Scientist: The target is a Tox-ART-HYD1 domain-containing protein from Pseudomonadota, possibly just one domain of it.

Its sequence is: MKTLHHYTSEEGHAGIIQSKSLRPSLRANNPKDARFGDGQYSSDILPGTKRPGQLSMLFFGMPFAGRRFTHYVSIDTKGLDVVFGRQSVYVVKNSGPLDISKRLVANGKN

The starting design, an 87-residue minibinder, is: NRMRRRIRRLLREKFRDREIRRRFLRFLRRFRRLFRRRLRQTGSEREALKIAFDEMDDEAFHLAETEEEEEDMNEVFKEFLRLLPAE

Structure prediction before any mutation:
């Protein structure tokens, strides 16, 4: 699987595009955000196919966090260490920021 | 009933903004009515919940405006869902 999609808020999207960098979810910072290990959490769900509330239910387990899933950043993961977490959830194993300046496939509103 | 009083108490504890409390309570009432209708139609709690979520996800999206509200609504909604099948 080459292309994965990082779903994020409007603010998160702006920060990622400005920095061209994805911050990892780290177990040391919050174990619940890194249930499948340290790294960049992403999905194979295509942008535009599920509404933010549906993504909130799918990823967060409750429907009220849709603001976290209004935008997306699609990245080329070729050469990265990608592991399966659970259905629709993949982790780019990494302890630090991921430079996406040469990996950015698409981005925008979901 | 006791569920209604418990949920209203939780709402007052978690949300200072009266308008947010009113909107969320309206959401919960509509969710319960939809769940009950679908439960009668399908005979399955699992299916009734799935249908109710799918029909009301957009309304849920517009309720919480902050991360704190999201977390608090999740806590109240978990308790609401725990109480819902006993009705």
């Amino acid at each position: 699987m080459k292309t994965l999609h990082h779903y994020t808020s409007e603010e998160g999207h702006a920060g990622i595009i400005q920095s061209k960098s994805l911050r990892p979810s780290l177990r040391a910072n919050n174990p619940k955000d890194a249930r499948f290990g340290d790294g960049q959490y992403s999905s194979d769900i295509l942008p535009g196919t599920k509404r933010p509330g549906q993504l909130s239910m799918l990823f967060f387990g409750m429907p009220f966090a849709g603001r976290r899933f209004t935008h997306y950043v699609s990245i080329d993961t070729k050469g990265l260490d990608v592991v399966f977490g659970r259905q629709s959830v993949y982790v780019v194993k990494n302890s630090g920021p991921l430079d996406i300046s040469k990996r950015l496939v698409a981005n925008g509103k979901n | 009933n006791r569920m209604r009083r418990r949920i209203r108490r939780l709402l007052r504890e978690k949300f200072r903004d009266r308008e947010i409390r009113r909107r969320f309570l309206r959401f919960l009432r509509r969710f319960r009515r939809l769940f009950r209708r679908r439960l009668r139609q399908t005979g399955s709690e699992r299916e009734a919940l799935k249908i109710a979520f799918d029909e009301m996800d957009d309304e849920a999206f517009h309720l919480a405006e902050t991360e704190e509200e999201e977390e608090d609504m999740n806590e109240v909604f978990k308790e609401f869902l725990r109480l819902l099948p006993a009705e």

Where is the binding site?

Colleague: It spans the target's helical residues Pro52, Gly53, Gln54, Met57, Gly66 and Arg67, loop residues Lys50, Arg51 and Met62 through Ala65, and Thr70 on a strand. The structures and effects I describe are computed predictions, plausible but unverified by measurement.

Scientist: How does tyrosine in place of the binder's Asp57 affect the thermodynamic favourability of binding?

Colleague: It is predicted to go down, so the starting design remains our baseline. Asp57, in helix 3, forms a salt bridge with target Arg51 and rests against target Gly53 and Gln54. The mutant has no reliable bound arrangement, but losing the charge and adding a bulky ring are plausible causes.

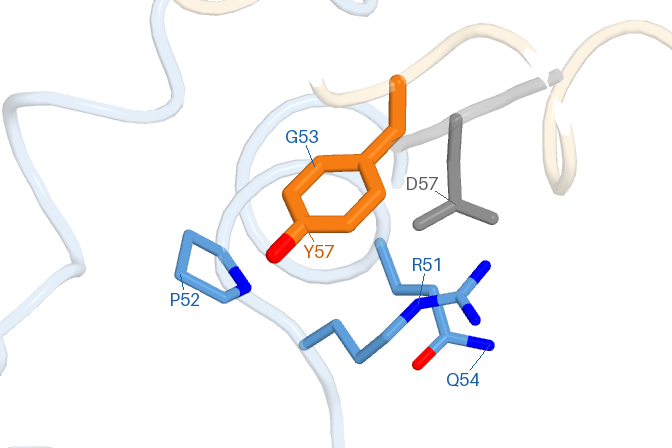
Tyrosine (orange) in place of Asp57 (gray), with target Arg51, Pro52, Gly53 and Gln54 in blue. In every panel, a dashed line is a polar contact in that particular model; some don't hold up in repeat predictions, and the text doesn't count them.

Scientist: What happens if we go with threonine in place of Met73?

Colleague: Predicted binding gets weaker, and the baseline stays. Met73, in helix 4, lies against target Phe64. The shorter, more polar threonine may cover that ring poorly, though the mutant's placement is too uncertain to tell.

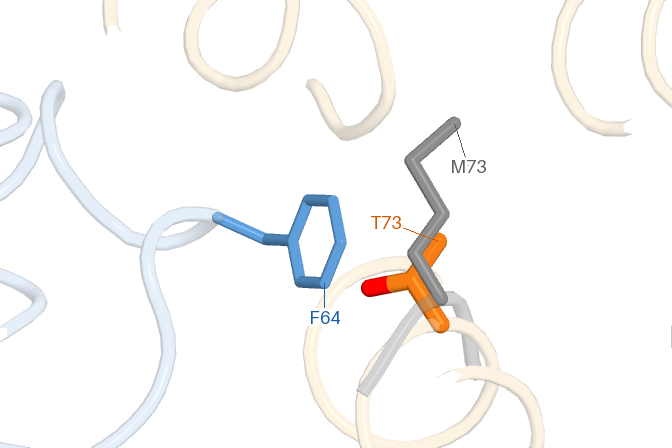
Threonine in place of Met73, with target Phe64.

Scientist: Which way does binding move with asparagine in place of Phe24, glutamine in place of Ala60 and tryptophan in place of Phe61?

Colleague: Sharply downward in the prediction, so none is kept. In the baseline, Phe24 in helix 2 meets target Phe64. In helix 3, Ala60 meets target Pro63 and Phe64, while Phe61 meets target Pro52, Gly66, Arg67 and Thr70. The mutant cannot be placed with confidence. Added polarity or bulk may spoil the fit, but no single mutation can be blamed.

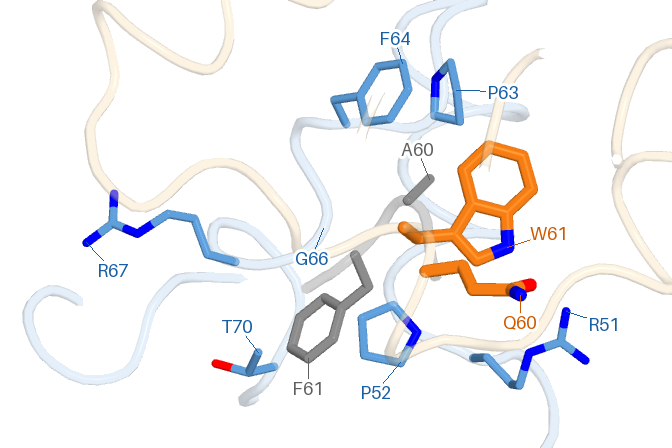
Tryptophan in place of Phe61 and glutamine in place of Ala60, with target residues including Pro52, Pro63, Phe64 and Arg67.

Scientist: Does a mutant with tyrosine in place of Phe35, glutamine in place of Glu45 and leucine in place of Phe53 outperform the baseline?

Colleague: No, predicted performance is on par, and the baseline stands. Positions 35 in helix 2 and 45 in helix 3 have no lasting target contact before or after. Leu53, in helix 3, keeps phenylalanine's contacts with target Met57 and Pro63, suggesting that a ring is unnecessary there.

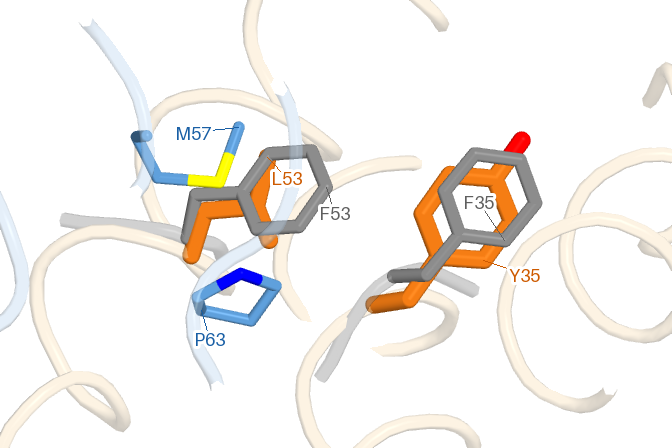
Leucine in place of Phe53 and tyrosine in place of Phe35, with target Met57 and Pro63.

Scientist: How is the favourability of binding affected by tyrosine in place of Phe27?

Colleague: It is predicted to go up, and Tyr27 joins the baseline. Either ring, from helix 2, sits against target Phe64. Binder Asp54 trades a backbone hydrogen bond to target Arg51 for a salt bridge, while Asp57 loses contact with target Gly53, and Phe61 with target Pro52. The bridge may help, but the added hydroxyl has no evident partner.

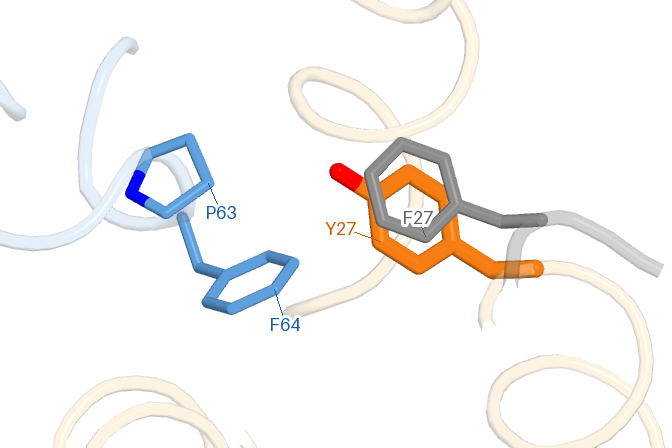
Tyrosine in place of Phe27, with target Pro63 and Phe64.

Scientist: What happens with leucine in place of Phe24?

Colleague: Nothing really; modelled binding is roughly unchanged, so Phe24 stays. Both side chains contact target Phe64, and the smaller hydrophobic one appears sufficient.

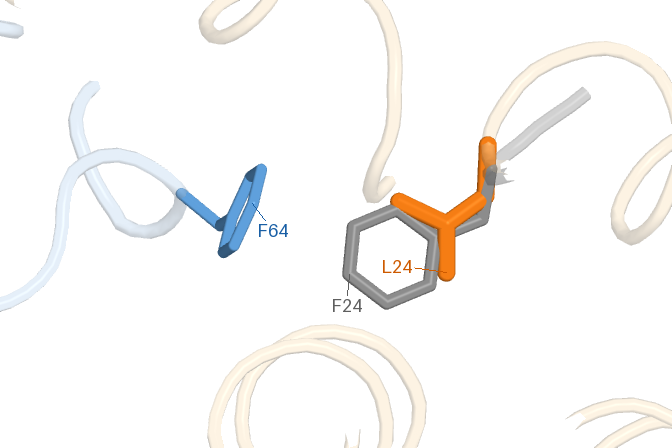
Leucine in place of Phe24, with target Phe64.

Scientist: In which direction does binding shift with phenylalanine in place of Tyr27, lysine in place of Glu65 and asparagine in place of Glu69?

Colleague: No shift is predicted, and the baseline holds. Position 27 still meets target Phe64, loop position 65 still grazes target Arg67, and position 69 in helix 4 still lacks a steady partner. The binder gains contacts with target Pro52, Gly53 and Gln54, but loses Asp54's salt bridge, Leu63's contact with target Phe64 and Glu67's with target Arg68. These changes may offset one another.

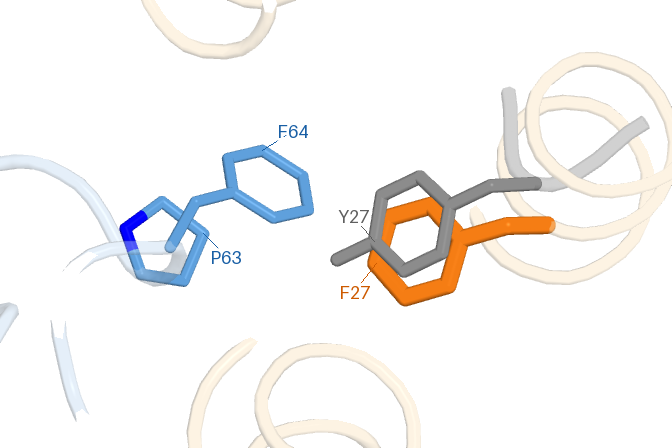
Phenylalanine in place of Tyr27, with target Pro63 and Phe64.

Scientist: Does methionine in place of each of Phe24, Asp54 and Phe77 beat the baseline?

Colleague: No, computed binding is comparable, so these are set aside. Met24 still meets target Phe64. Met54 gives up the salt bridge and only brushes target Arg51 and Gln54. Met77, in helix 4, keeps target Phe64 but loses Met62 and Pro63. Contacts regained by binder Asp57 and Phe61 may compensate.

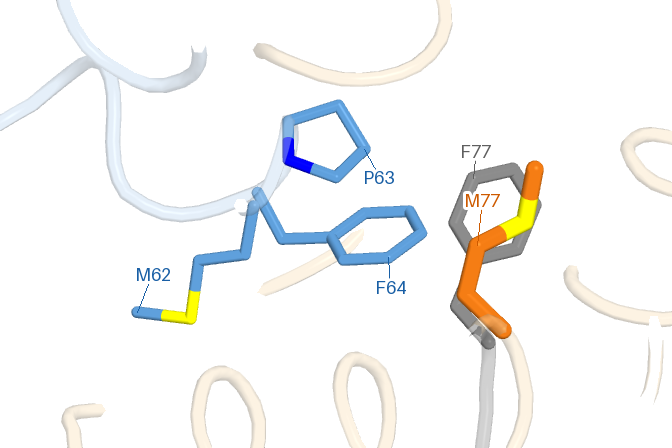
Methionine in place of Phe77, with target Met62, Pro63 and Phe64.

Scientist: How does phenylalanine in place of Leu81 affect the favourability of binding?

Colleague: It is essentially unaffected in the prediction, and Leu81 stays. This helix 4 leucine only skims target Met62, and the ring finds no stable contact. Elsewhere, the binder gains contacts with target Arg51 and Pro52 and loses one with Pro63.

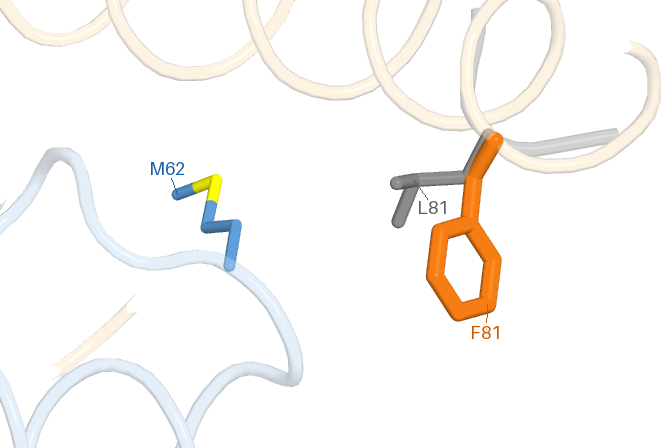
Phenylalanine in place of Leu81, with target Met62.

Scientist: What happens if we go with proline in place of Glu65?

Colleague: Predicted binding improves, and Pro65 enters the baseline. Glutamate grazes target Arg67, while proline lightly touches both Arg67 and Phe64. Binder Phe61 also regains target Pro52. Proline restricts the backbone, so it may steady the loop between helices 3 and 4 in this design.

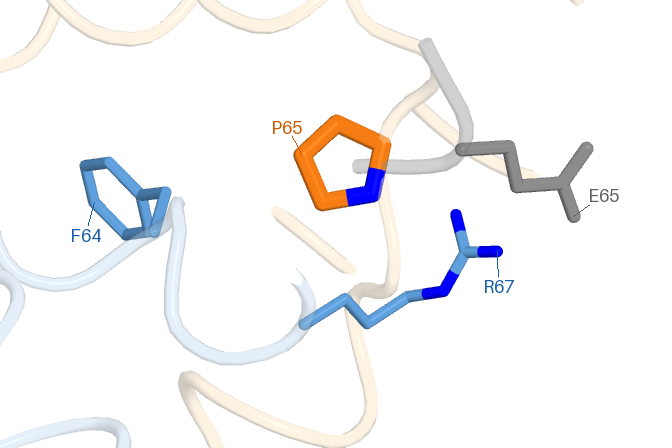
Proline in place of Glu65, with target Phe64 and Arg67.

Scientist: Which way does binding move with glutamate in place of Asp58?

Colleague: Neither way, as modelled, so Asp58 remains. This helix 3 aspartate has no steady partner, whereas the longer glutamate reaches target Arg51 and forms a salt bridge. Binder Asp57 also regains target Gly53 and Gln54. The contacts don't explain why nothing improves.

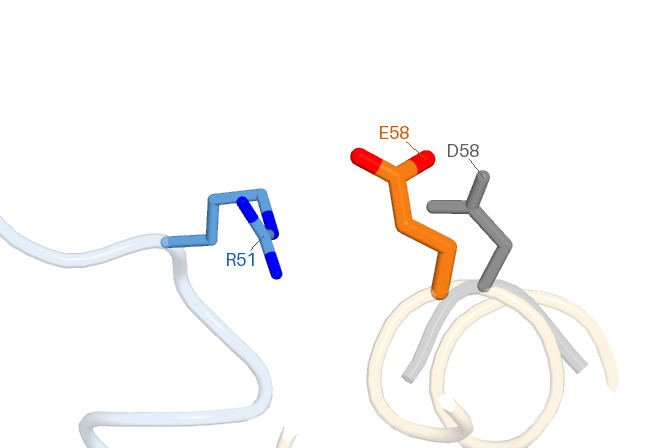
Glutamate in place of Asp58, with target Arg51.

Scientist: Does glutamine in place of Pro65 outperform the baseline?

Colleague: No, it is predicted to underperform, and the baseline is unchanged. Glutamine grazes target Arg67 but loses the light touch on Phe64, while binder Ala64 gains a backbone hydrogen bond to target Arg67. A looser loop may outweigh that bond in this setting.

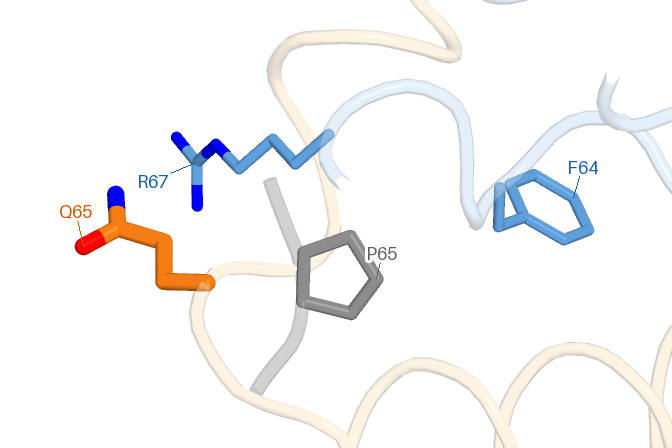
Glutamine in place of Pro65, with target Phe64 and Arg67.

Scientist: How is the favourability of binding affected by glutamine in place of Glu45 alone?

Colleague: It is expected to stay about level, so Glu45 is retained. Neither side chain engages the target consistently, which probably makes this charge unimportant to the interface.

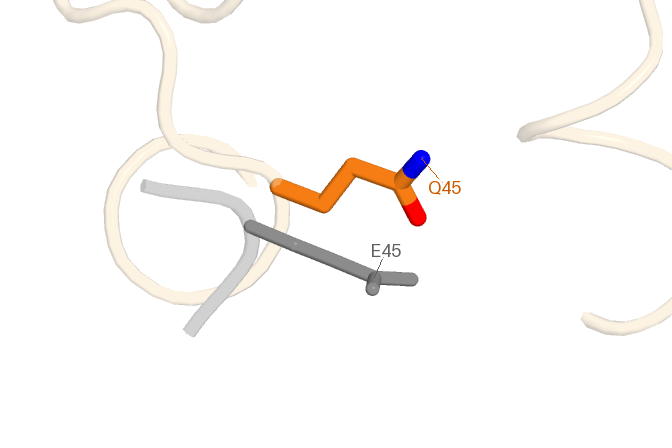
Glutamine in place of Glu45, with no target residue near enough to show.

Scientist: What happens with asparagine in place of Phe53 and alanine in place of Glu70?

Colleague: Modelled binding improves, and both join the baseline. Asn53 keeps target Met57, loses Pro63 and hydrogen-bonds to the backbone of target Gly53. In helix 4, Glu70's contact with target Ala65 and salt bridge with Arg68 give way to Ala70 resting against target Phe64. Binder Asp54 gains packing and a hydrogen bond with target Gln54, although binder Lys50 now approaches the like-charged target Lys50. The new hydrogen bonds and added cover for Phe64 could both help, so neither mutation gets sole credit.

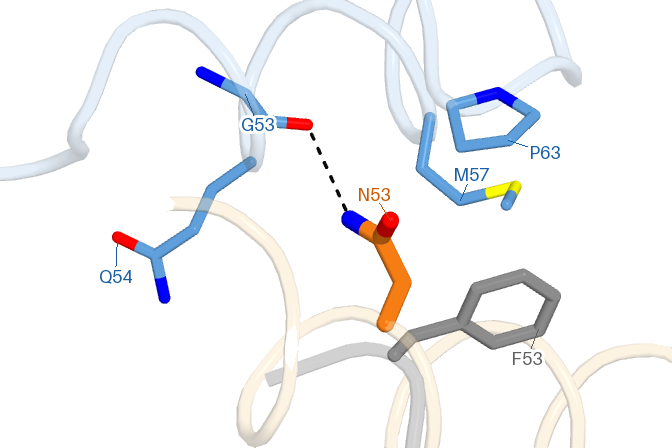
Asparagine in place of Phe53, with target Gly53, Gln54, Met57 and Pro63.

Scientist: In which direction does binding shift with glutamine in place of Arg21, leucine in place of Phe24 and glutamine in place of Pro65?

Colleague: Upward, by prediction, and all three are carried forward. Position 21, in helix 2, has no steady target contact either way, and Leu24 keeps target Phe64. In the outgoing baseline, Pro65 makes a backbone hydrogen bond to target Arg67, which Gln65 merely brushes. These contacts don't explain the gain. Alone on earlier baselines, Leu24 is neutral and Gln65 unfavourable, so Gln21 or the changed surroundings may matter.

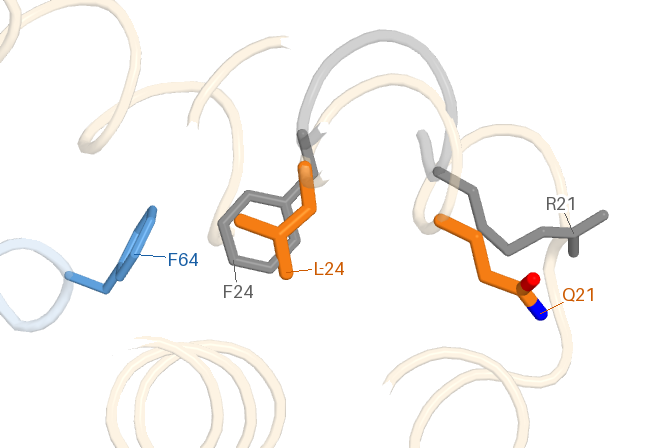
Leucine in place of Phe24 and glutamine in place of Arg21, with target Phe64.

Scientist: Does a mutant with leucine in place of Ala70 and methionine in place of Lys78 outperform the baseline?

Colleague: No, its predicted binding is far weaker, and neither is kept. Leu70 touches target Ala65 as well as Phe64, and position 78 in helix 4 keeps target Met62. Binder Glu67 gains a salt bridge with target Arg68. However, binder Ala64 and Asn74 lose their packing against target Phe64, and Asn74 loses its hydrogen bond to that residue's backbone. Leucine may crowd these neighbours away, though its effect is not isolated.

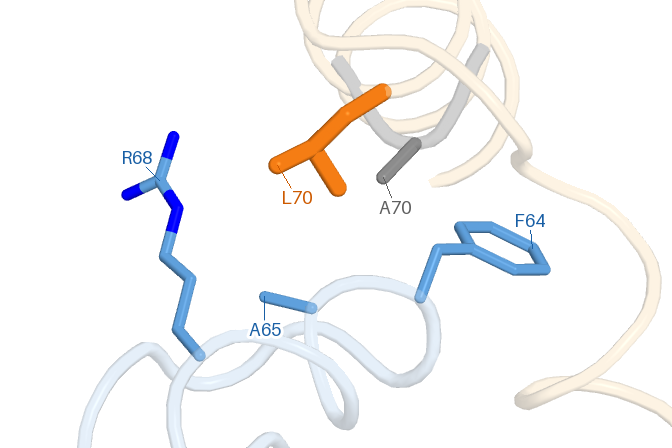
Leucine in place of Ala70, with target Phe64, Ala65 and Arg68.

Scientist: Which design comes out best overall?

Colleague: The one carrying Gln21, Leu24, Tyr27, Asn53, Gln65 and Ala70. It is predicted to bind far better than the start, with a confidently modelled interface.

Its sequence is: NRMRRRIRRLLREKFRDREIQRRLLRYLRRFRRLFRRRLRQTGSEREALKIANDEMDDEAFHLAQTEEEAEDMNEVFKEFLRLLPAE

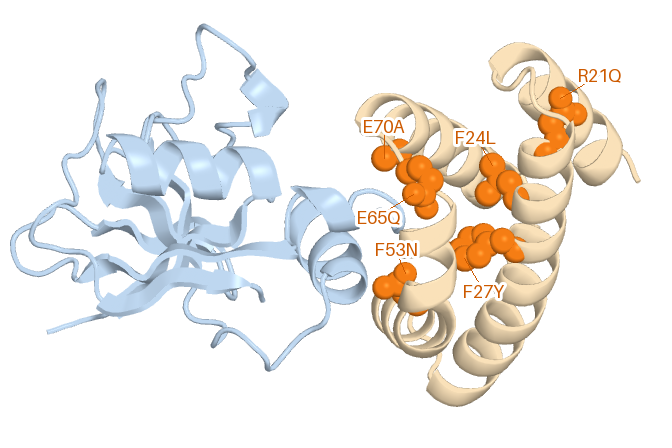
The final complex, with the target pale blue, the binder pale orange and side chains that differ from the start as orange spheres.

Scientist: So what does this target want from a binder?

Colleague: The predictions favour a largely hydrophobic pocket around target Phe64, built from binder Leu24, Tyr27, Ala60, Leu63, Ala64, Ala70, Met73, Asn74 and Phe77. Position 24 accepts phenylalanine, leucine or methionine, and tyrosine beats phenylalanine at 27 when compared alone. Binder Asn74 also bonds to the target's backbone and joins Phe77 and Lys78 against target Met62.

Beside that pocket, they favour polar partners from helix 3: acidic Asp57 for target Arg51, Asn53 for the backbone of target Gly53, and the more replaceable Asp54 for target Arg51 and Gln54. Binder Phe61 supplies a ring against target Pro52, Gly66, Arg67 and Thr70. The preference at binder position 65 appears to depend on the rest of the design.

They argue against tyrosine at 57 and threonine at 73. Enlarging Ala60 or Ala70 also looks risky, as do Asn24, Trp61 and Met78, although that evidence comes only from combined mutations. An extra salt bridge does not by itself ensure stronger predicted binding.